How do you grip a β-sheet whose surface is part greasy and part polar? The site on our target, a DUF4440 domain-containing protein from Amycolatopsis, mixes valines with threonines, glutamines and some charged residues. Covering nonpolar groups releases water, but burying a polar group without a partner costs energy.

The target: METFEELLARWRDADAGGDTEALAPLLADGFRGDGPAGRVLGKAGWPGRVPAGAFRWTRLQVTPSVGVATGHRDGVACTVVAERRDGRWLVVNVQRGS

The starting design, an 87-residue minibinder that faces the site with three strands and their loops: MLDDKLSLEEKKAIVYNTIQNLGFYPFDPPVLHISEDENPVVVIFKPKKPKSKKKKKKLKKKLKKFLKKLKKKLSKYFKEVLIVVLE

Predicted complex (target, then binder):
Amino acid sequence: METFEELLARWRDADAGGDTEALAPLLADGFRGDGPAGRVLGKAGWPGRVPAGAFRWTRLQVTPSVGVATGHRDGVACTVVAERRDGRWLVVNVQRGS
Amino acid sequence: MLDDKLSLEEKKAIVYNTIQNLGFYPFDPPVLHISEDENPVVVIFKPKKPKSKKKKKKLKKKLKKFLKKLKKKLSKYFKEVLIVVLE
Repeated sequence: METFEELLARWRDADAGGDTEALAPLLADGFRGDGPAGRVLGKAGWPGRVPAGAFRWTRLQVTPSVGVATGHRDGVACTVVAERRDGRWLVVNVQRGS
Repeated sequence: MLDDKLSLEEKKAIVYNTIQNLGFYPFDPPVLHISEDENPVVVIFKPKKPKSKKKKKKLKKKLKKFLKKLKKKLSKYFKEVLIVVLE
């Protein structure tokens, strides 16, 4: 089964490539992520409306059901949260720092 | 530990009430992610940057103390507590 870190790497690569078709299935149905102009976007909107970005994490915090990666996306502090649902890791939240 | 029958909204209320009862830090409200199945909680704070070095040092000390207290209090209710301070 795919681990949190393996899911996170796929998300990072899809994000960096601007690959909306690869990105969308990595997001949970209730996904909420920071987008342009401070807008909060769901699973249908975050892919495609948010330009490609280069996420690098420096810290991982992982439990059996939730994982958090903290780092920078294009030089801005960023946190990516994933949750394990029905044996699968999915990204549930992306938060952008000021 | 929390009763398995608590709703998501009840769990969120525990977190927000705990933060308010500490009565310390004028944050924007944190972002919460709570797993329905296993009661880990992720609390994401986005504190405002202080304007001066003195205010930054003072804020850092207060924040460290606040986060320690918050984690201790939330650990009474949640199996795992992950707290993130994001810039």

Every structure and binding effect here comes from computer modelling, not from measurement.

## Candidate 1

What does E87Y do at the binder's C-terminus?

Result: Predicted affinity increases, and this becomes the working design. Glu87 only grazes target Ala77; the tyrosine also brushes Gly97 and Ser98, while binder Ile44 gains packing against target Thr79. Such light contacts explain the gain only partly.

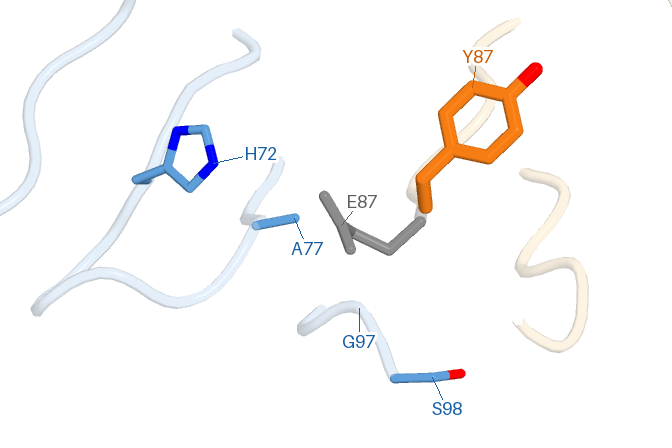
E87Y near target His72, Ala77, Gly97 and Ser98, with the old side chain gray, the new one orange and target residues blue. Throughout, dashed lines are the polar contacts of just the one model drawn; some don't hold up in repeat predictions, and the text doesn't count them.

## Candidate 2

What if we combine V42I in the binder's second strand with L86N and Y87N at its end?

Result: The candidate is predicted to bind far more weakly, with no reliable placement on the target. Binder Val42 had covered target Val68 and Val81, and Leu86 the patch around Ala77, Thr79 and Gln95. We cannot single out a cause.

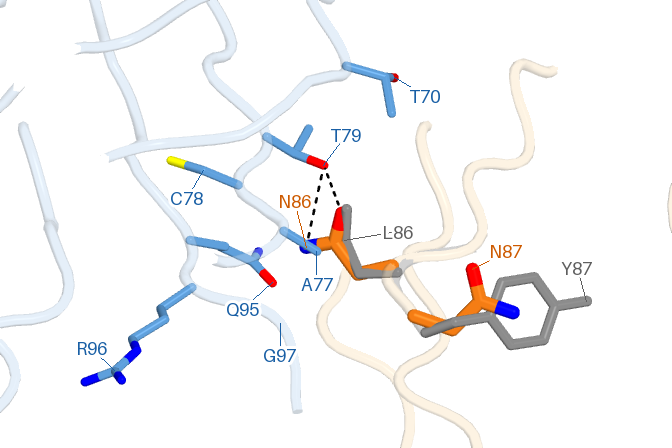
L86N and Y87N beside target Ala77, Thr79 and Gln95.

## Candidate 3

How does the binder take K46H, in a loop, together with L86I?

Result: Predicted affinity drops sharply, and the docking is uncertain. Binder Lys46 had a salt bridge to target Asp34 and hydrogen bonds to Gln95 and the Arg96 backbone. Histidine may not reach them, or isoleucine's branching may fit poorly at 86.

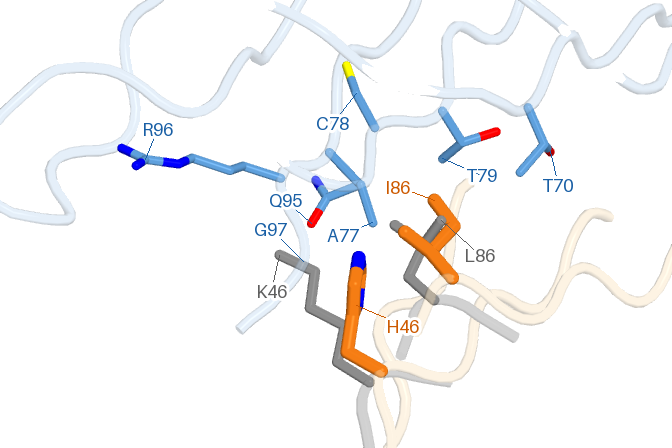
L86I and K46H, overlaid on the earlier pose, near target Thr79, Gln95 and Arg96.

## Candidate 4

What about L82M and V84A, both in the third strand?

Result: The pair is predicted to bind more tightly and joins the working design. Met82 covers the same target residues as leucine: Gln61, Thr63, Val66 and Val68. Ala84 merely skims Thr70 and Thr79, where valine pressed on Thr79. Binder Ile83 gains a backbone hydrogen bond to target Arg59 and binder His33 meets Val81, although binder Glu80 loses its bonds to Thr63 and Ser65. A flexible side chain beside a smaller one may let the strand settle differently.

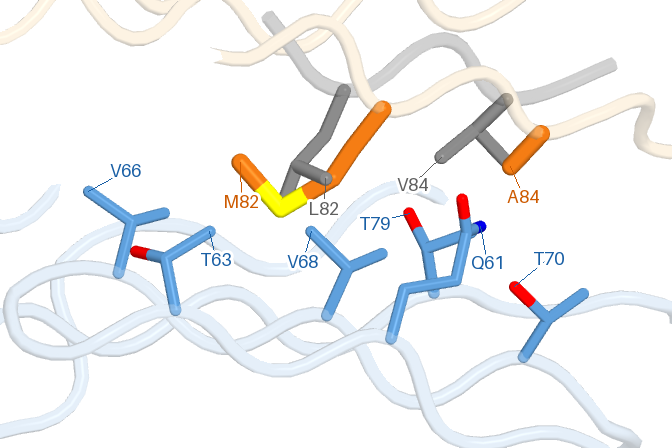
L82M and V84A against target Gln61, Val66, Val68 and Thr79.

## Candidate 5

What follows from V31L in the first strand and S35R just beyond it?

Result: Much weaker binding is predicted, and no dependable complex emerges. Binder Val31 had rested on target Gln95, with Ser35 lightly touching Val66 and Glu83. Arginine might pair with Glu83, but target Arg85 is also nearby, and either larger side chain could crowd the interface.

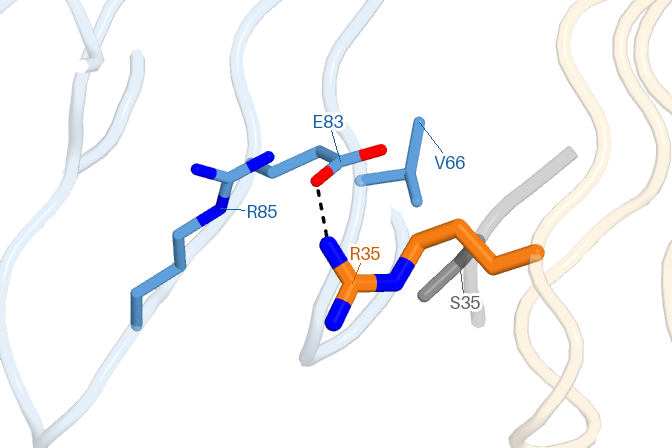
S35R near target Val66, Glu83 and Arg85.

## Candidate 6

Suppose we shorten a second-strand residue with I44V and add a ring with K46Y?

Result: Predicted affinity falls steeply, and the binder's position is unresolved. Ile44 had packed against target Thr79 and Gln95, and tyrosine cannot reproduce lysine's salt bridge to target Asp34. Perhaps nothing here makes up for those changes.

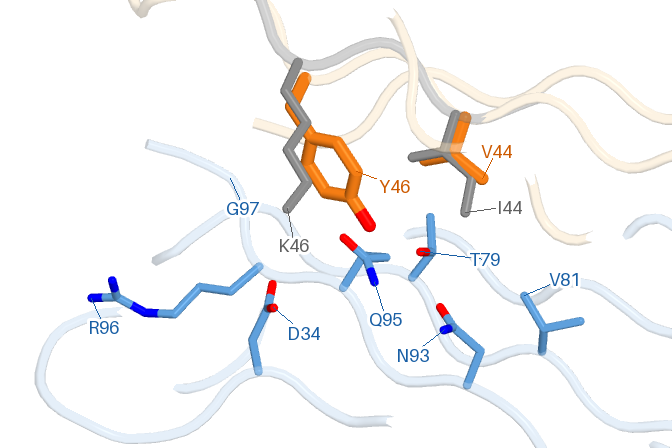
K46Y and I44V, superimposed on the earlier pose, near target Asp34, Thr79 and Gln95.

## Candidate 7

And if I44V comes with M82L instead?

Result: This pair is predicted to bind far more weakly, without a trustworthy pose. Both mutations keep nonpolar side chains, at 44 over target Thr79 and at 82 over Val66 and Val68, so the old contacts hardly explain so large a loss.

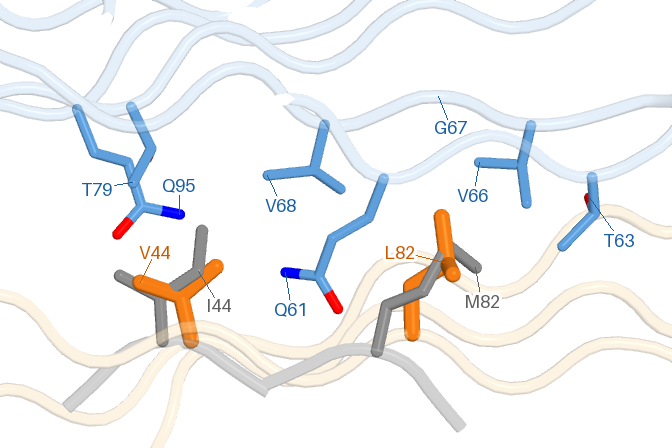
M82L and I44V with target Val66, Val68, Thr79 and Gln95.

## Candidate 8

What happens with P29K, before the first strand, and Y87N?

Result: Predicted affinity decreases greatly, and the model cannot place the binder with confidence. Pro29 has no lasting target contact, and Tyr87 just brushes target Ala77. Losing the ring may matter, but these contacts do not show why.

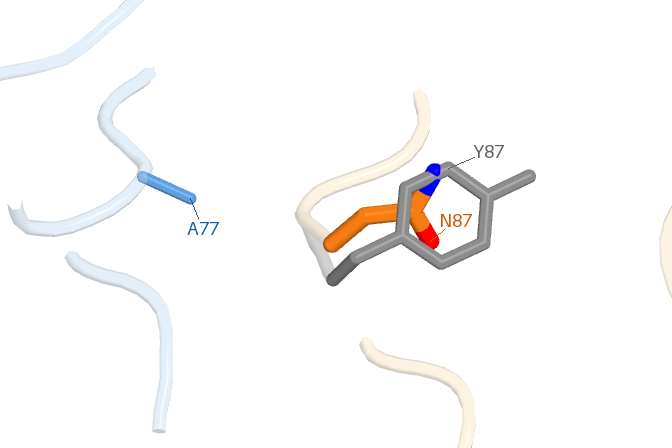
Y87N beside target Ala77.

## Candidate 9

How do H33I in the first strand and A84H and L86M in the third fare together?

Result: The trio is predicted to bind much more weakly. Binder Ile33 loses histidine's hydrogen bond to target Glu83. His84 bonds to target Gln61 and leans on Val68 and Thr70, while Met86 keeps most of leucine's contacts. Yet binder Ile83 loses its backbone bonds to Arg59 and Gln61, and Ile44 leaves Thr79. Bulk at 84 may push the strand away.

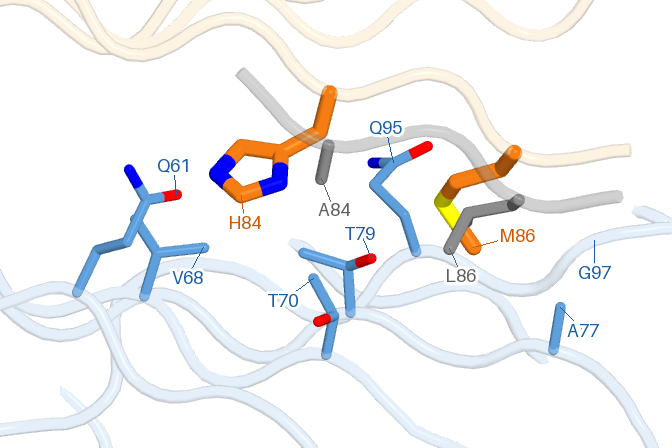
L86M and A84H near target Gln61, Val68, Thr70 and Thr79.

## Candidate 10

What do we expect from E38S in a loop and V85Y in the third strand?

Result: A large decrease in affinity is predicted, with no clear binding arrangement. Binder Glu38 had a hydrogen bond to target Ser65 that serine may be too short to keep. Val85 makes no steady target contact, so tyrosine could act through the binder's own fold.

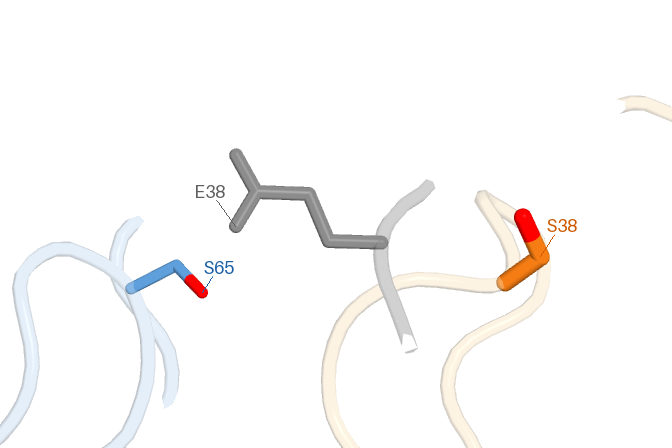
E38S next to target Ser65.

## Candidate 11

What does M82N do on its own?

Result: Predicted binding is far weaker, and the pose becomes uncertain. Binder Met82 had spanned target Gln61, Thr63, Val66 and Val68. This mutation is isolated, and the likely reason is that a short polar amide covers those valines poorly.

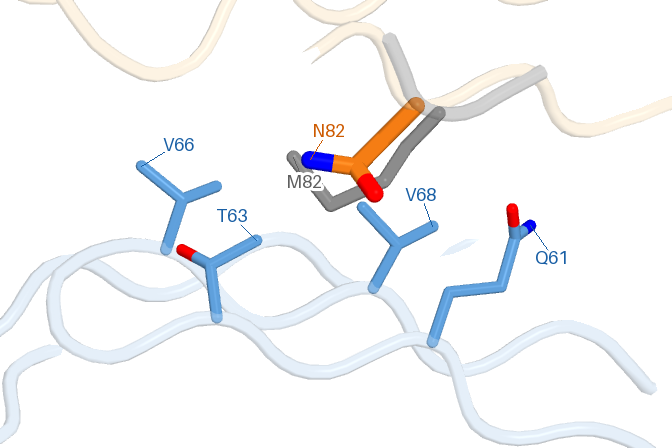
M82N, laid over the earlier pose, facing target Gln61, Thr63, Val66 and Val68.

## Candidate 12

What if I44V and K46Y are joined by L86N?

Result: Predicted affinity increases, and all three enter the working design. The pose shifts. Where leucine only packed, Asn86 hydrogen-bonds to target Thr79 and the backbone of Gly71 and Cys78, and rests on Thr70. Tyr46 gives up the Asp34 salt bridge, but bonds to Thr79 and Gln95 and lies against Ala77 and Gly97. Val44 keeps isoleucine's partners. Binder Glu80 regains Thr63 and Ser65, while Ile83 loses Arg59.

Only L86N separates this from candidate 6, so it makes the difference in this setting. It also appeared in candidate 2, which suggests that it depends on its neighbours, perhaps on sharing Thr79 with Tyr46.

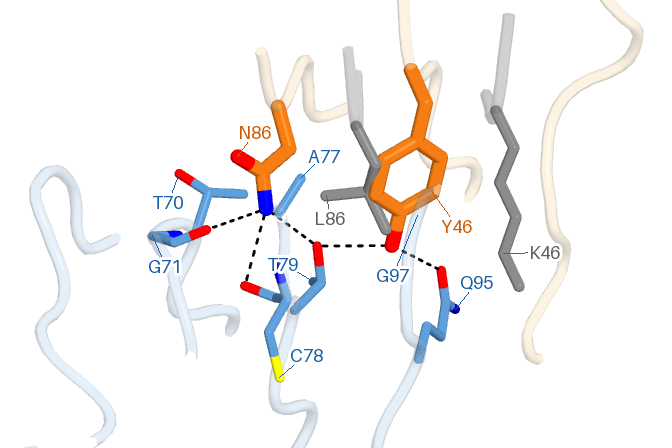
L86N and K46Y around target Gly71, Cys78, Thr79 and Gln95.

## Candidate 13

Now, how do V42I, M82L and Y87N behave together?

Result: They are predicted to bind far more weakly, though contacts change little. Binder Ile42 adds target Val66, Leu82 trades Val62 for Thr63, and Asn87 grazes His72 and Ala77 as tyrosine did. Y87N recurs from candidates 2 and 8, making it a suspect, but it never appears alone.

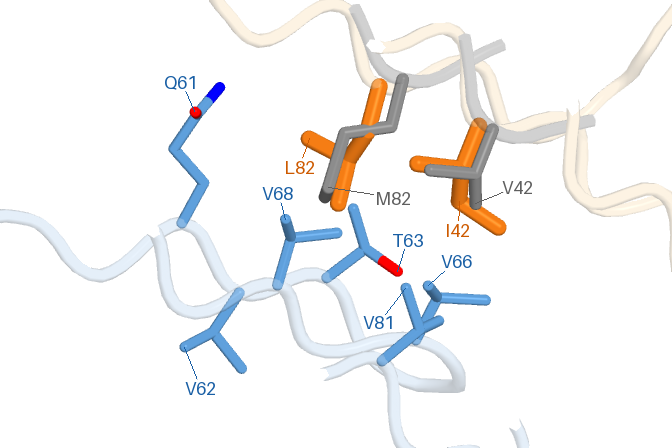
M82L and V42I over target Val66, Val68 and Val81.

## Candidate 14

What comes of E80Q, M82D and I83V along the third strand?

Result: Predicted affinity plunges, and no credible pose is found. Binder Glu80 had bonded to target Thr63 and Ser65, and the Ile83 backbone to Gln61. Aspartate at 82 would put a charge against target valines, a plausible cause given candidate 11.

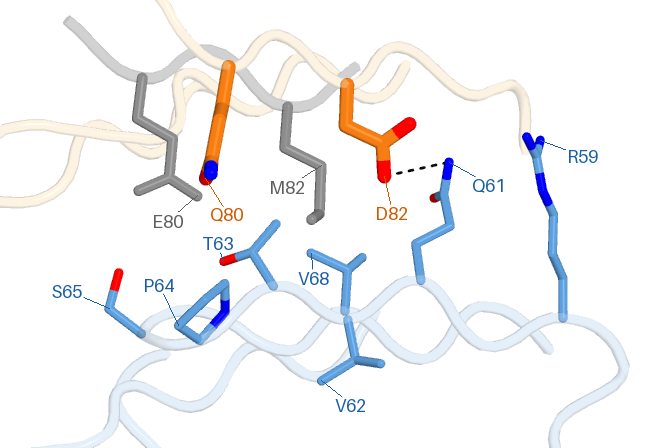
M82D and E80Q near target Gln61, Thr63, Ser65 and Val68.

## Candidate 15

What about S35P in a loop with I83Y in the third strand?

Result: The prediction is much weaker binding. Binder Pro35 cannot keep serine's hydrogen bond to target Glu83. Binder Tyr83 retains the backbone bond to Gln61 and Tyr87 gains one to His72, but Glu80 loses Thr63 and Ser65, and Val44 leaves Gln95. The scattered losses suggest a less snug fit overall.

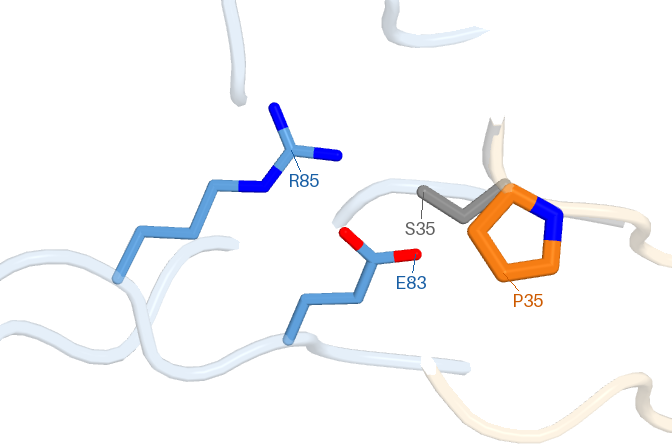
S35P beside target Glu83 and Arg85.

## Candidate 16

How does the binder respond to V31P and A84K?

Result: Predicted affinity decreases drastically, leaving the docking in doubt. Proline could distort the strand where binder Val31 meets target Gln95. Lysine would need room where Ala84 skims target Gln61, Val68 and Thr70, echoing the histidine in candidate 9.

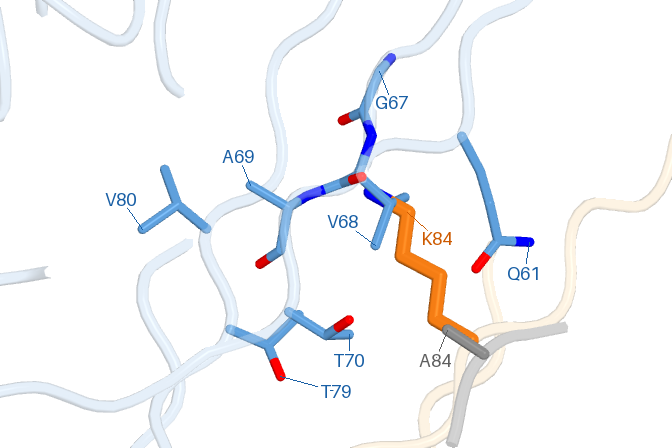
A84K, placed on the earlier pose, among target Gln61, Val68 and Thr70.

## Candidate 17

What do P40A and V42I do in the second strand?

Result: The candidate is predicted to bind more tightly and becomes the working design. Ala40 eases off target Val66, which proline had covered, and Ile42 reaches it while keeping Val68 and Val81. Binder Glu36 now meets target Arg85 and makes a backbone hydrogen bond to Glu83, despite their like charges. Alanine may make room for isoleucine, though neither is tested alone.

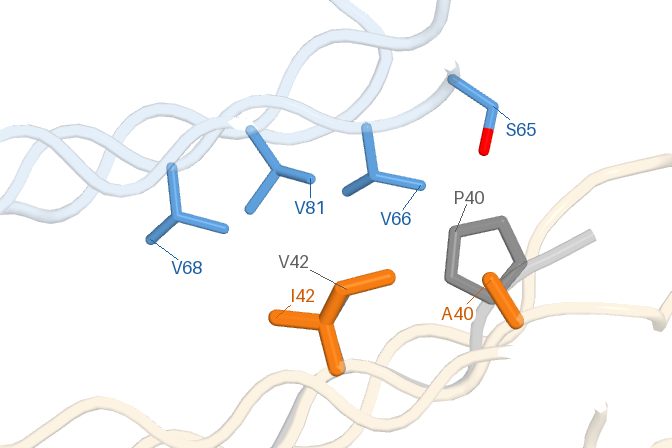
V42I and P40A against target Val66, Val68 and Val81.

## Candidate 18

What happens when P29K accompanies M82L?

Result: Predicted affinity is essentially unchanged, so the working design stays. Binder Lys29, like proline, has no steady target contact. Leu82 keeps most of methionine's partners, exchanging target Val62 for Gly67. Both mutations are tolerated here, which adds to the suspicion around Y87N in candidates 8 and 13.

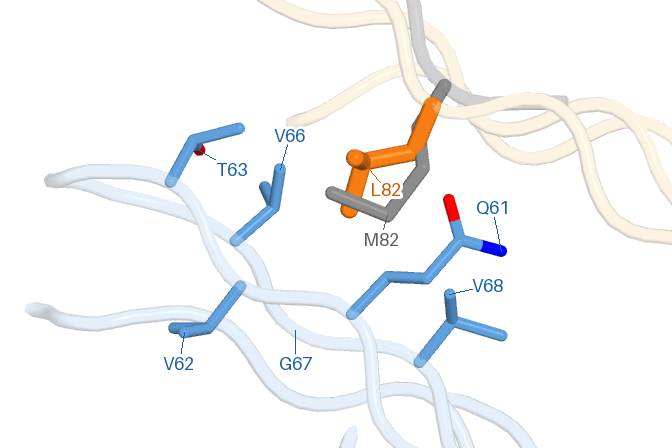
M82L with target Gln61, Thr63, Val66 and Val68.

## What the target wants

Candidate 17 is the best overall, carrying P40A, V42I, I44V, K46Y, L82M, V84A, L86N and E87Y. It is predicted to bind far more tightly than the start, with a confidently modelled interface.

Its sequence: MLDDKLSLEEKKAIVYNTIQNLGFYPFDPPVLHISEDENAVIVVFYPKKPKSKKKKKKLKKKLKKFLKKLKKKLSKYFKEVMIAVNY

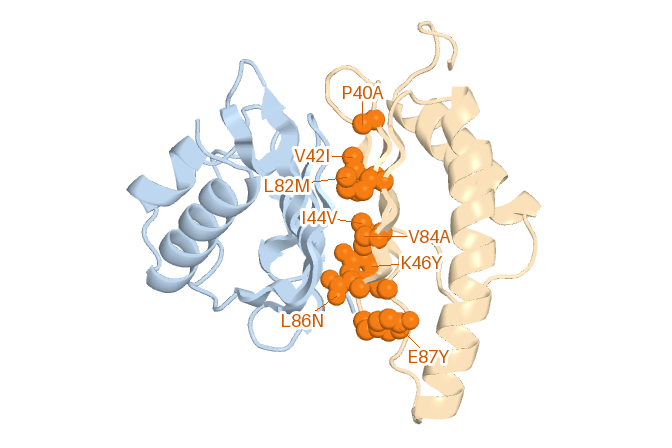
The final complex, with the target pale blue, the binder pale orange and side chains changed from the start as orange spheres.

The predictions favor nonpolar cover for target Val66, Val68 and Val81: methionine or leucine at binder position 82, and isoleucine at 42 alongside alanine at 40. Around target Thr79 and Gln95, they favor binder Tyr46 and Asn86 as hydrogen-bonding partners, introduced together with Val44, and with Val31 resting on Gln95. At the edges, binder His33 bonds to target Glu83, Glu36 forms a salt bridge with Arg85, Glu80 bonds to Thr63 and Ser65, and the Ile83 backbone holds Gln61. Tyrosine is favored at 87, for unclear reasons.

The clearest thing to avoid is a short polar side chain at binder position 82. Bulk at 84, proline at 31 or 35, and asparagine at 87 also look unfavorable, though only in combinations. Above all, the predictions favor judging neighbours together, since mutations that lower predicted affinity in one combination can raise it in another.